Interviewer: How does an antibody grip a site where exposed leucines and valines lie among charged side chains and backbone groups that need hydrogen bonds?

The target is human Protein yippee-like 1: MVKMTKSKTFQAYLPNCHRTYSCIHCRAHLANHDELISKSFQGSQGRAYLFNSVVNVGCGPAEERVLLTGLHAVADIYCENCKTTLGWKYEHAFESSQKYKEGKFIIELAHMIKDNGWE

The starting antibody Fv is: VH: EVQLVESGGGLVKPGGSLRLSCAASGFTFSDYAMHWVRQTPEKRLEWVATIGAKGGYTYFPDSVKGRFTISRDNAKNSLYLQMNSLRAEDTAVYYCARNDWPIDYDGPVVIGVWGQGTTVTVSS VL: DIVMTQTPLSLSVTPGQPASISCKSSQRLPPLFGITDLNWYLQKPGQSPQLLIYYASNRASGVPDRFSGSGSGTDFTLKISRVEAEDVGVYYCMQASKLPFTFGGGTKVEIK

Structure prediction before any mutation:
């Protein structure tokens, strides 16, 4: 028996039994809480979370930028469904201590809402 | 309150060396990236060096790369600039500066808090 | 290196009147998540520089709301809606998007 009910069309869905973060603007699924690496990040609009993987997210071009943790190549990320800017992706870290961020995603809390699976 | 106090400036001949110090207080020094910025007699501001909060990286402009070294001692809340092979164009007021917020906020650099400066004069 | 060009070089303003300072970069300053790392500093006479505006448009803590920053790409502007005597000094823009970090040449603001 299929238990999923869709009110919007998205490119990908996360299982309803997982604690899910969704885009606050369009409710597209973005990330499973189990993929959260760290809550200890901030973006321009406040607190941000580092995720190992995301869904329904597109990337812009990578640019080299100097961050507080050193030089990185980073790309803006967007919700594929509504095109709102969400945060950034770490494409490359030039400092060895920062390599753990490569391929990972920052999403600002201001663009997320807790959706399925929360107590 | 946040304080940055520079010392070690003085008069030196071309080719000489100086070591500047910056004593930090009023914040957790080891959480902040630190910078050196100089102001020339013509009042131009020039970025000189940046060091990560844990010392994991250092960056310099080409004008001082290879001659200047930035270091920090987080146990002593102190920032240092070793200046070698000094030239007349290195004459400036040297400011110690702290990034505006700590490294547990990852994002673009913003130089926020500046010390009072220490004067370096390079002349024969 | 990215050259930051400020205009005008000096500005004499009647108290209570607006002022506008331009800062242009020789290359595009790419945003990261809408953040352009273009900052503005004021150096009052006899003092160290102080941060006024960060990320092109955000006021630093304690900065009066008569100061505003705007711009993107290569063209940036600092505006003072009503100049007061305490606003006298030299204003500098600075980019920290690309190494090396570079400052504008400064704009001196005086009261008529």
């Amino acid at each position: 028996m299929v238990k999923m009910t869709k009110s919007k069309t998205f490119q990908a869905y996360l299982p309803n039994c997982h604690r899910t973060y969704s885009c606050i603007h369009c409710r597209a699924h973005l990330a499973n809480h189990d993929e959260l690496i760290s809550k200890s990040f901030q973006g321009s609009q406040g607190r941000a979370y580092l995720f190992n993987s995301v869904v329904n997210v597109g990337c812009g071009p990578a640019e080299e930028r100097v961050l507080l943790t050193g030089l990185h190549a980073v790309a803006d990320i967007y919700c594929e469904n509504c095109k709102t800017t969400l945060g950034w992706k770490y494409e490359h870290a030039f400092e060895s201590s920062q390599k753990y961020k490569e391929g990972k995603f920052i999403i600002e809390l201001a663009h997320m809402i807790k959706d399925n699976g929360w107590e | 309150e946040v304080q940055l106090v520079e010392s070690g400036g003085g008069l030196v001949k071309p080719g000489g060396s100086l070591r500047l110090s910056c004593a930090a207080s009023g914040f957790t020094f080891s959480d902040y990236a630190m910078h050196w910025v100089r102001q020339t007699p013509e009042k131009r501001l020039e970025w000189v060096a940046t060091i990560g909060a844990k010392g994991g990286y250092t960056y310099f402009p080409d004008s001082v790369k290879g001659r200047f070294t930035i270091s920090r001692d987080n146990a002593k809340n102190s920032l240092y600039l070793q200046m070698n092979s000094l030239r007349a164009e290195d004459t400036a007021v040297y400011y110690c500066a702290r990034n505006d917020w700590p490294i547990d906020y990852d994002g673009p650099v913003v130089i926020g808090v500046w010390g009072q400066g220490t004067t370096v004069t390079v002349s024969s | 290196d990215i050259v930051m060009t400020q205009t005008p070089l000096s500005l004499s303003v009647t108290p209570g009147q607006p002022a506008s300072i331009s800062c242009k970069s020789s290359q595009r300053l790419p945003p990261l998540f809408g953040i352009t790392d273009l900052n503005w500093y004021l150096q009052k006479p006899g003092q160290s520089p102080q941060l006024l505006i960060y990320y092109a448009s955000n006021r630093a803590s304690g900065v009066p709301d008569r100061f505003s920053g705007s711009g993107s790409g290569t063209d940036f502007t600092l505006k003072i809606s009503r100049v007061e005597a305490e606003d006298v000094g030299v204003y500098y823009c600075m980019q920290a998007s690309k190494l090396p970090f570079t400052f504008g040449g400064g704009t001196k603001v005086e009261i008529k």

Designer: It has to cover the greasy parts without stranding the polar ones. Every structure and shift in binding here is computed, not measured. Binder residues carry HC or LC, for heavy or light chain, and all others are the target's. Numbering is sequential along each chain, and each round starts from the parent, the best design so far.

Interviewer: LC Leu32 rests on Val74 and Trp88, and LC Phe33 against Thr85 through Trp88, Glu108 and His111. Characterise the outcome of LC Leu32Tyr + LC Phe33Gln.

Designer: Greatly impaired binding is predicted, so the parent stays. The tyrosine hydrogen-bonds to the Glu64 backbone, and the glutamine to Thr85 and the Gly87 backbone, but neither reaches Trp88. The new bonds probably cannot repay the lost hydrophobic packing.

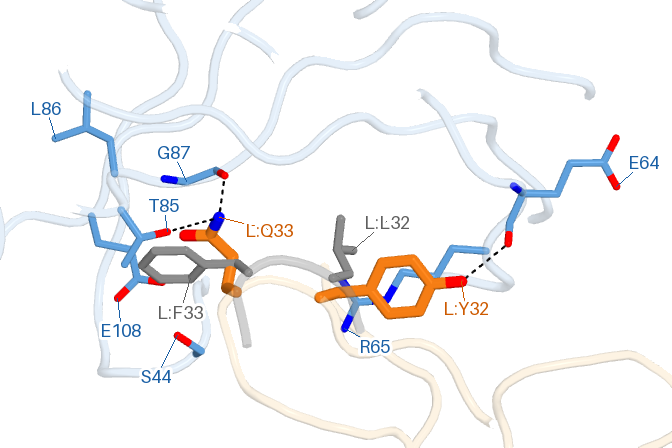
LC Leu32Tyr + LC Phe33Gln near Glu64, Thr85 and Gly87, with old side chains gray, new ones orange and target residues blue. These views use one predicted model apiece and draw its polar contacts as dashes; some don't hold up in repeat predictions, and the text doesn't count them.

Interviewer: HC Gly107 bonds backbone to backbone with Leu68, and LC Leu99 touches Val66. Is HC Gly107Asp + LC Leu99Gly an upgrade?

Designer: No, a large predicted downgrade, and it is dropped. No reliable pose emerges, so contacts cannot explain it. Uncovering Val66 or placing a charge near the target's leucines could each be costly.

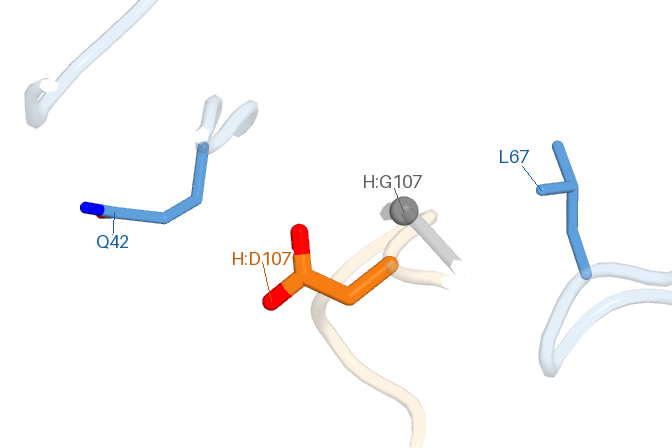
HC Gly107Asp with Gln42 and Leu67.

Interviewer: That glycine keeps its Leu68 bond in the parent, while LC Ser97 grazes Glu64 through Val66. Is HC Gly107Leu + LC Ser97Thr harmful or helpful?

Designer: Slightly helpful in the prediction, and this becomes the parent. The leucine preserves the backbone bond and lies against Gly43, while the threonine meets Arg65. HC Val109 also gains a backbone bond to Val66. A snugger fit may explain it, though neither change is isolated.

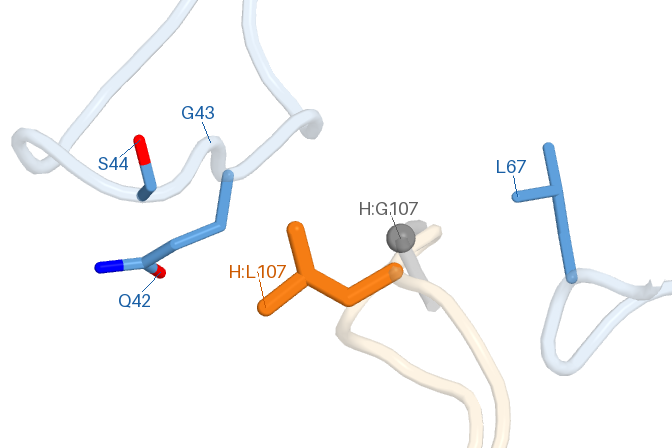
HC Gly107Leu with Gln42, Gly43, Ser44 and Leu67.

Interviewer: HC Gly56 skims Glu95, HC Asn99 contacts Leu68, and HC Asp104 hardly reaches Gln42. With HC Gly56Asp + HC Asn99Asp + HC Asp104Glu, would binding get stronger?

Designer: Yes, slightly stronger binding is expected, and all three carry forward. HC Asp56 hydrogen-bonds to the target's Ser97, HC Asp99 stays on Leu68, and HC Glu104 remains peripheral. The new bond may contribute, as may restored packing nearby on Phe41, Leu68 and Gly70.

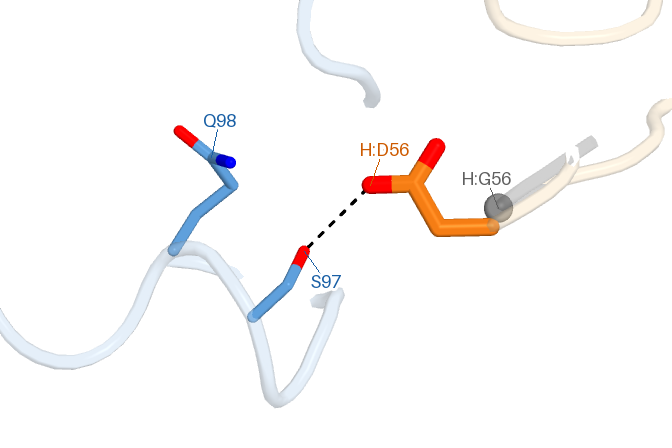
HC Gly56Asp with the target's Ser97 and Gln98.

Interviewer: LC Pro30 leans on Glu63, and its backbone bonds to Arg65. Characterise the outcome of LC Pro30Arg.

Designer: Essentially unchanged binding is predicted, so the proline stays. The arginine keeps the backbone bond, reaches Pro61 and forms a salt bridge with Glu63. It also brings positive charge close to Arg65, so attraction and repulsion may cancel.

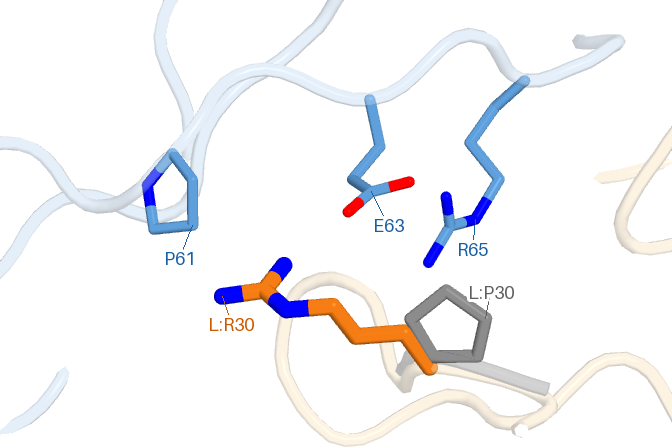
LC Pro30Arg with Pro61, Glu63 and Arg65.

Interviewer: HC Asp56 bonds to the target's Ser97, and HC Ile103 sits on Thr69. Is HC Asp56Gly + HC Ile103Gly an upgrade?

Designer: No, more of a computed sidegrade, and the parent stands. Both contacts fade, and HC Val109 lets go of Val66 and Leu68. Fresh packing on Tyr90 and Gln42 may compensate, and the Ser97 bond looks dispensable.

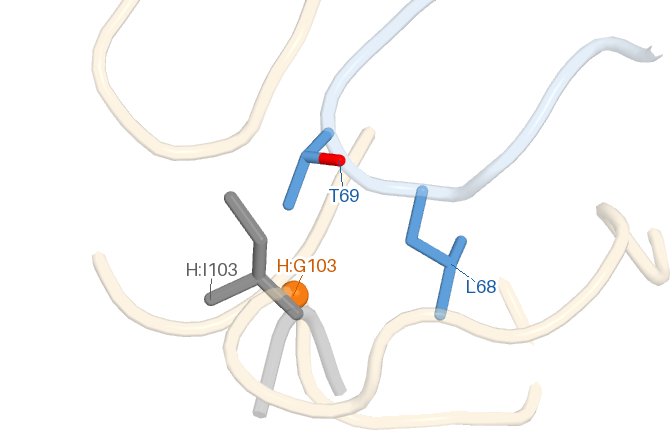
HC Ile103Gly with Leu68 and Thr69.

Interviewer: HC Ala33 only brushes Leu68. LC Phe33 now lies on Gly87 and Trp88, its backbone bonded to Asp76. Is HC Ala33Val + LC Phe33Met harmful or helpful?

Designer: Helpful, by the prediction, giving a new parent. The larger valine reaches Leu68. The methionine keeps Trp88 and the Asp76 bond while adding Leu67 and Val74, perhaps because a flexible chain follows this hydrophobic patch better than a rigid ring. The credit belongs to the pair.

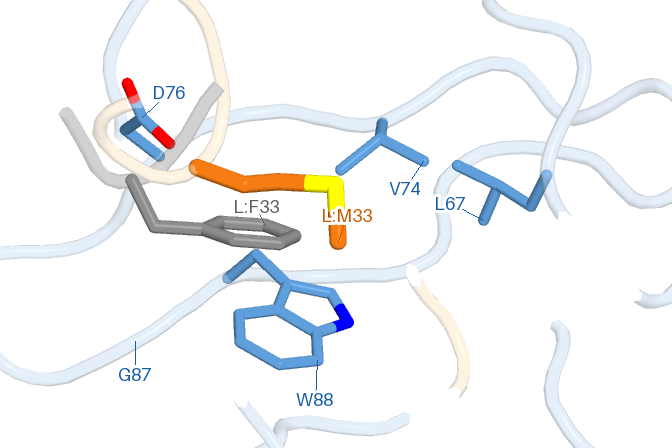
LC Phe33Met with Leu67, Val74, Asp76 and Trp88.

Interviewer: LC Met33 covers that patch, HC Asp56 holds the target's Ser97, and HC Glu104 skirts Phe41 and Gln42. Would HC Asp56Gly + HC Glu104Asp + LC Met33Arg strengthen binding?

Designer: No, it is expected to weaken instead, so none is kept. The arginine bonds to Ser44 and forms a salt bridge with Glu108, but leaves Leu67 and Val74. Trading hydrophobic contact for polar contact may hurt, although the HC changes could share the blame.

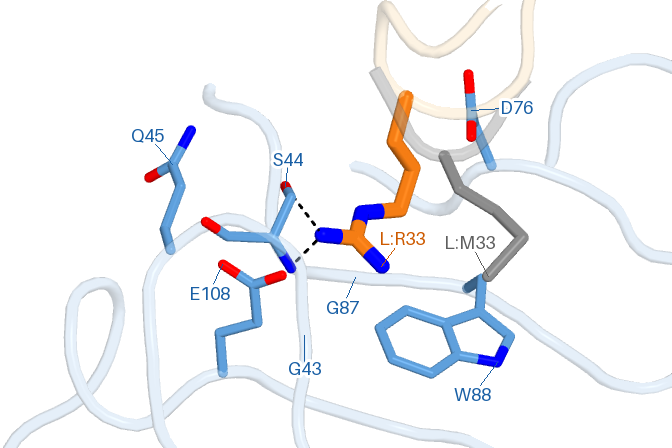
LC Met33Arg with Ser44, Asp76, Trp88 and Glu108.

Interviewer: HC Val109 touches Val66 and Leu68, with a backbone bond to Val66, which LC Phe101 also contacts. Characterise the outcome of HC Val109Trp + LC Phe101Tyr.

Designer: Modelled binding is about unchanged, and the parent remains. Both larger residues keep their packing partners, while a bond to the Leu67 backbone replaces the one to Val66. The extra bulk seems to fit without adding much.

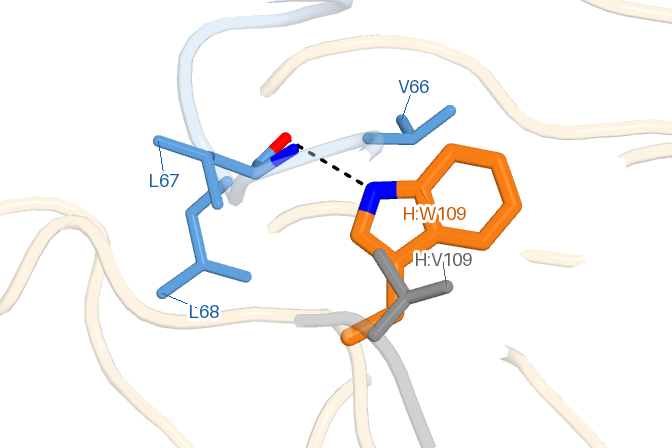
HC Val109Trp with Val66, Leu67 and Leu68.

Interviewer: HC Pro102 scarcely meets Leu68. Is HC Pro102Tyr an upgrade?

Designer: No, a predicted sidegrade, which is not adopted. The tyrosine hardly touches Leu68 either, so this position probably lies too far out for a larger ring to matter.

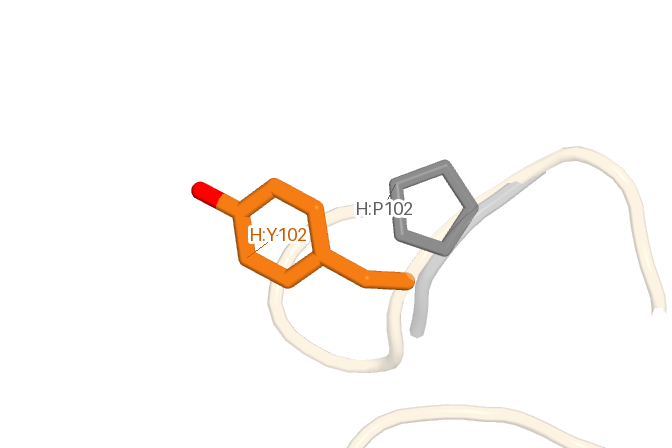
HC Pro102Tyr, with no target residue near enough to draw.

Interviewer: HC Tyr105 lies against Gln42. Is HC Tyr105Met harmful or helpful?

Designer: Neither; it is computed as roughly neutral, and the tyrosine stays. Methionine covers Gln42 too, suggesting that this contact needs neither a ring nor a hydroxyl.

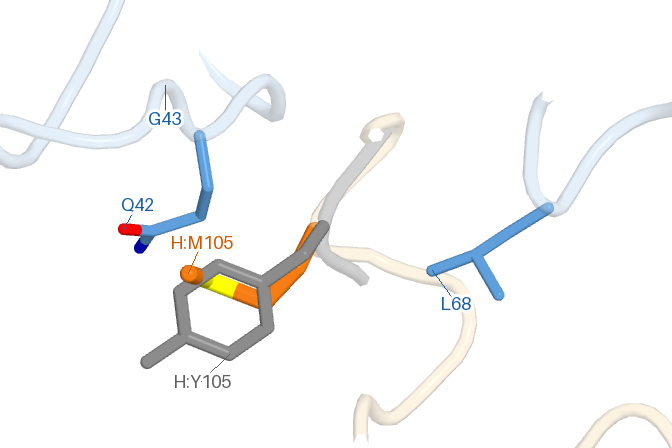
HC Tyr105Met with Gln42, Gly43 and Leu68.

Interviewer: HC Asp99 contacts Leu68. If the binder carried HC Asp99Ile, would binding get stronger?

Designer: No, predicted binding stays about the same, and the aspartate remains. Isoleucine also meets Leu68 and is a more natural partner for it, but HC Tyr57 loses Leu68 and HC Tyr59 loses Gly70, possibly offsetting any benefit.

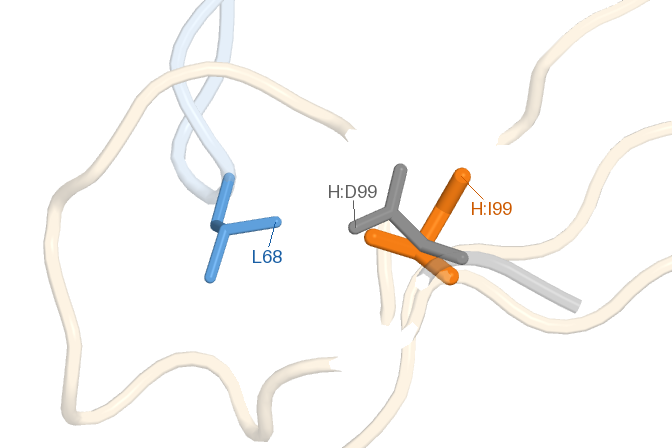
HC Asp99Ile with Leu68.

Interviewer: HC Leu107 rests on Gly43, and LC Met33 on Leu67, Val74 and Trp88. Characterise the outcome of HC Leu107Gly + LC Met33Phe.

Designer: Probably impaired binding, according to the prediction, so the parent holds. The glycine keeps its backbone bond but loses Gly43. The phenylalanine spreads over Thr85 through Trp88, Glu108 and His111, yet misses Leu67 and Val74. Which surface is covered may matter more than how much.

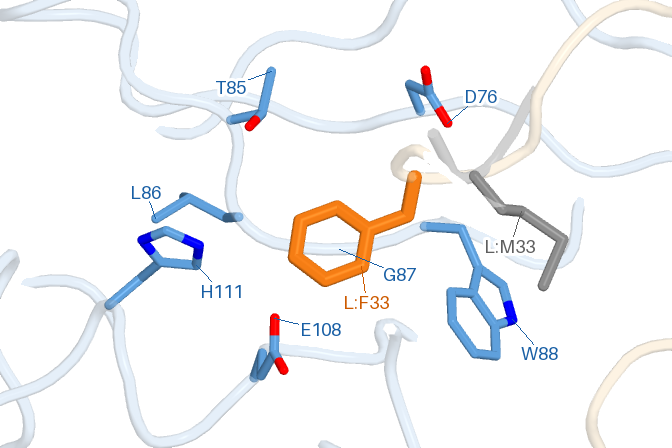
LC Met33Phe with Thr85, Trp88, Glu108 and His111.

Interviewer: In this parent, LC Pro30 offers only its backbone bond to Arg65. Is LC Pro30Arg an upgrade here?

Designer: Yes, a slight predicted upgrade, and it is kept. The arginine retains that bond and again pairs with Glu63, now without crowding the charge of Arg65. The proline also has no Glu63 packing to surrender. Either difference could explain why a previously neutral change now helps.

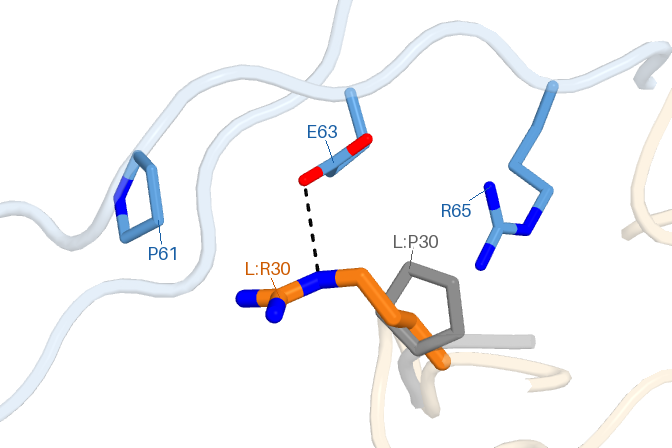
LC Pro30Arg with Pro61, Glu63 and Arg65.

Interviewer: Which design is best overall?

Designer: That last one, predicted to bind far better than the start. It carries HC Ala33Val + HC Gly56Asp + HC Asn99Asp + HC Asp104Glu + HC Gly107Leu + LC Pro30Arg + LC Phe33Met + LC Ser97Thr, and its interface is modelled with confidence.

Its sequence is: VH: EVQLVESGGGLVKPGGSLRLSCAASGFTFSDYVMHWVRQTPEKRLEWVATIGAKGDYTYFPDSVKGRFTISRDNAKNSLYLQMNSLRAEDTAVYYCARDDWPIEYDLPVVIGVWGQGTTVTVSS VL: DIVMTQTPLSLSVTPGQPASISCKSSQRLRPLMGITDLNWYLQKPGQSPQLLIYYASNRASGVPDRFSGSGSGTDFTLKISRVEAEDVGVYYCMQATKLPFTFGGGTKVEIK

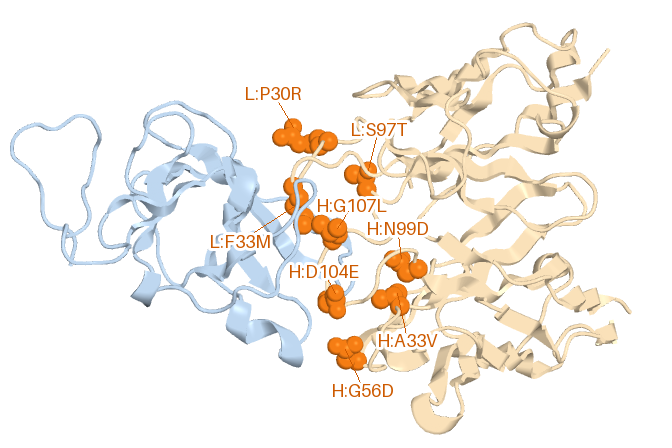
The final complex, with the target pale blue, the binder pale orange and side chains that differ from the start as orange spheres.

Interviewer: What does this target want from a binder?

Designer: The predictions favor hydrophobic cover along Val66 to Leu68, with backbone hydrogen bonds from HC Leu107 and HC Val109. HC Val33 meets Leu68, LC Leu99 and LC Phe101 cover Val66, and a flexible nonpolar residue, LC Met33, spans Leu67, Val74 and Trp88.

Polar anchors surround that core. HC Tyr57 and HC Tyr59 bond to the target's backbone, and HC Asp106 engages Thr69, Tyr90 and Lys101, though no round varies these three. LC Arg30 suits Glu63, apparently when its charge stays clear of Arg65.

The predictions show little to gain from a bigger side chain at HC 102 or HC 109. They argue against polar replacements at LC 32 and LC 33, even ones that make new bonds, and against aspartate at HC 107 together with glycine at LC 99, although both warnings rest on combined changes.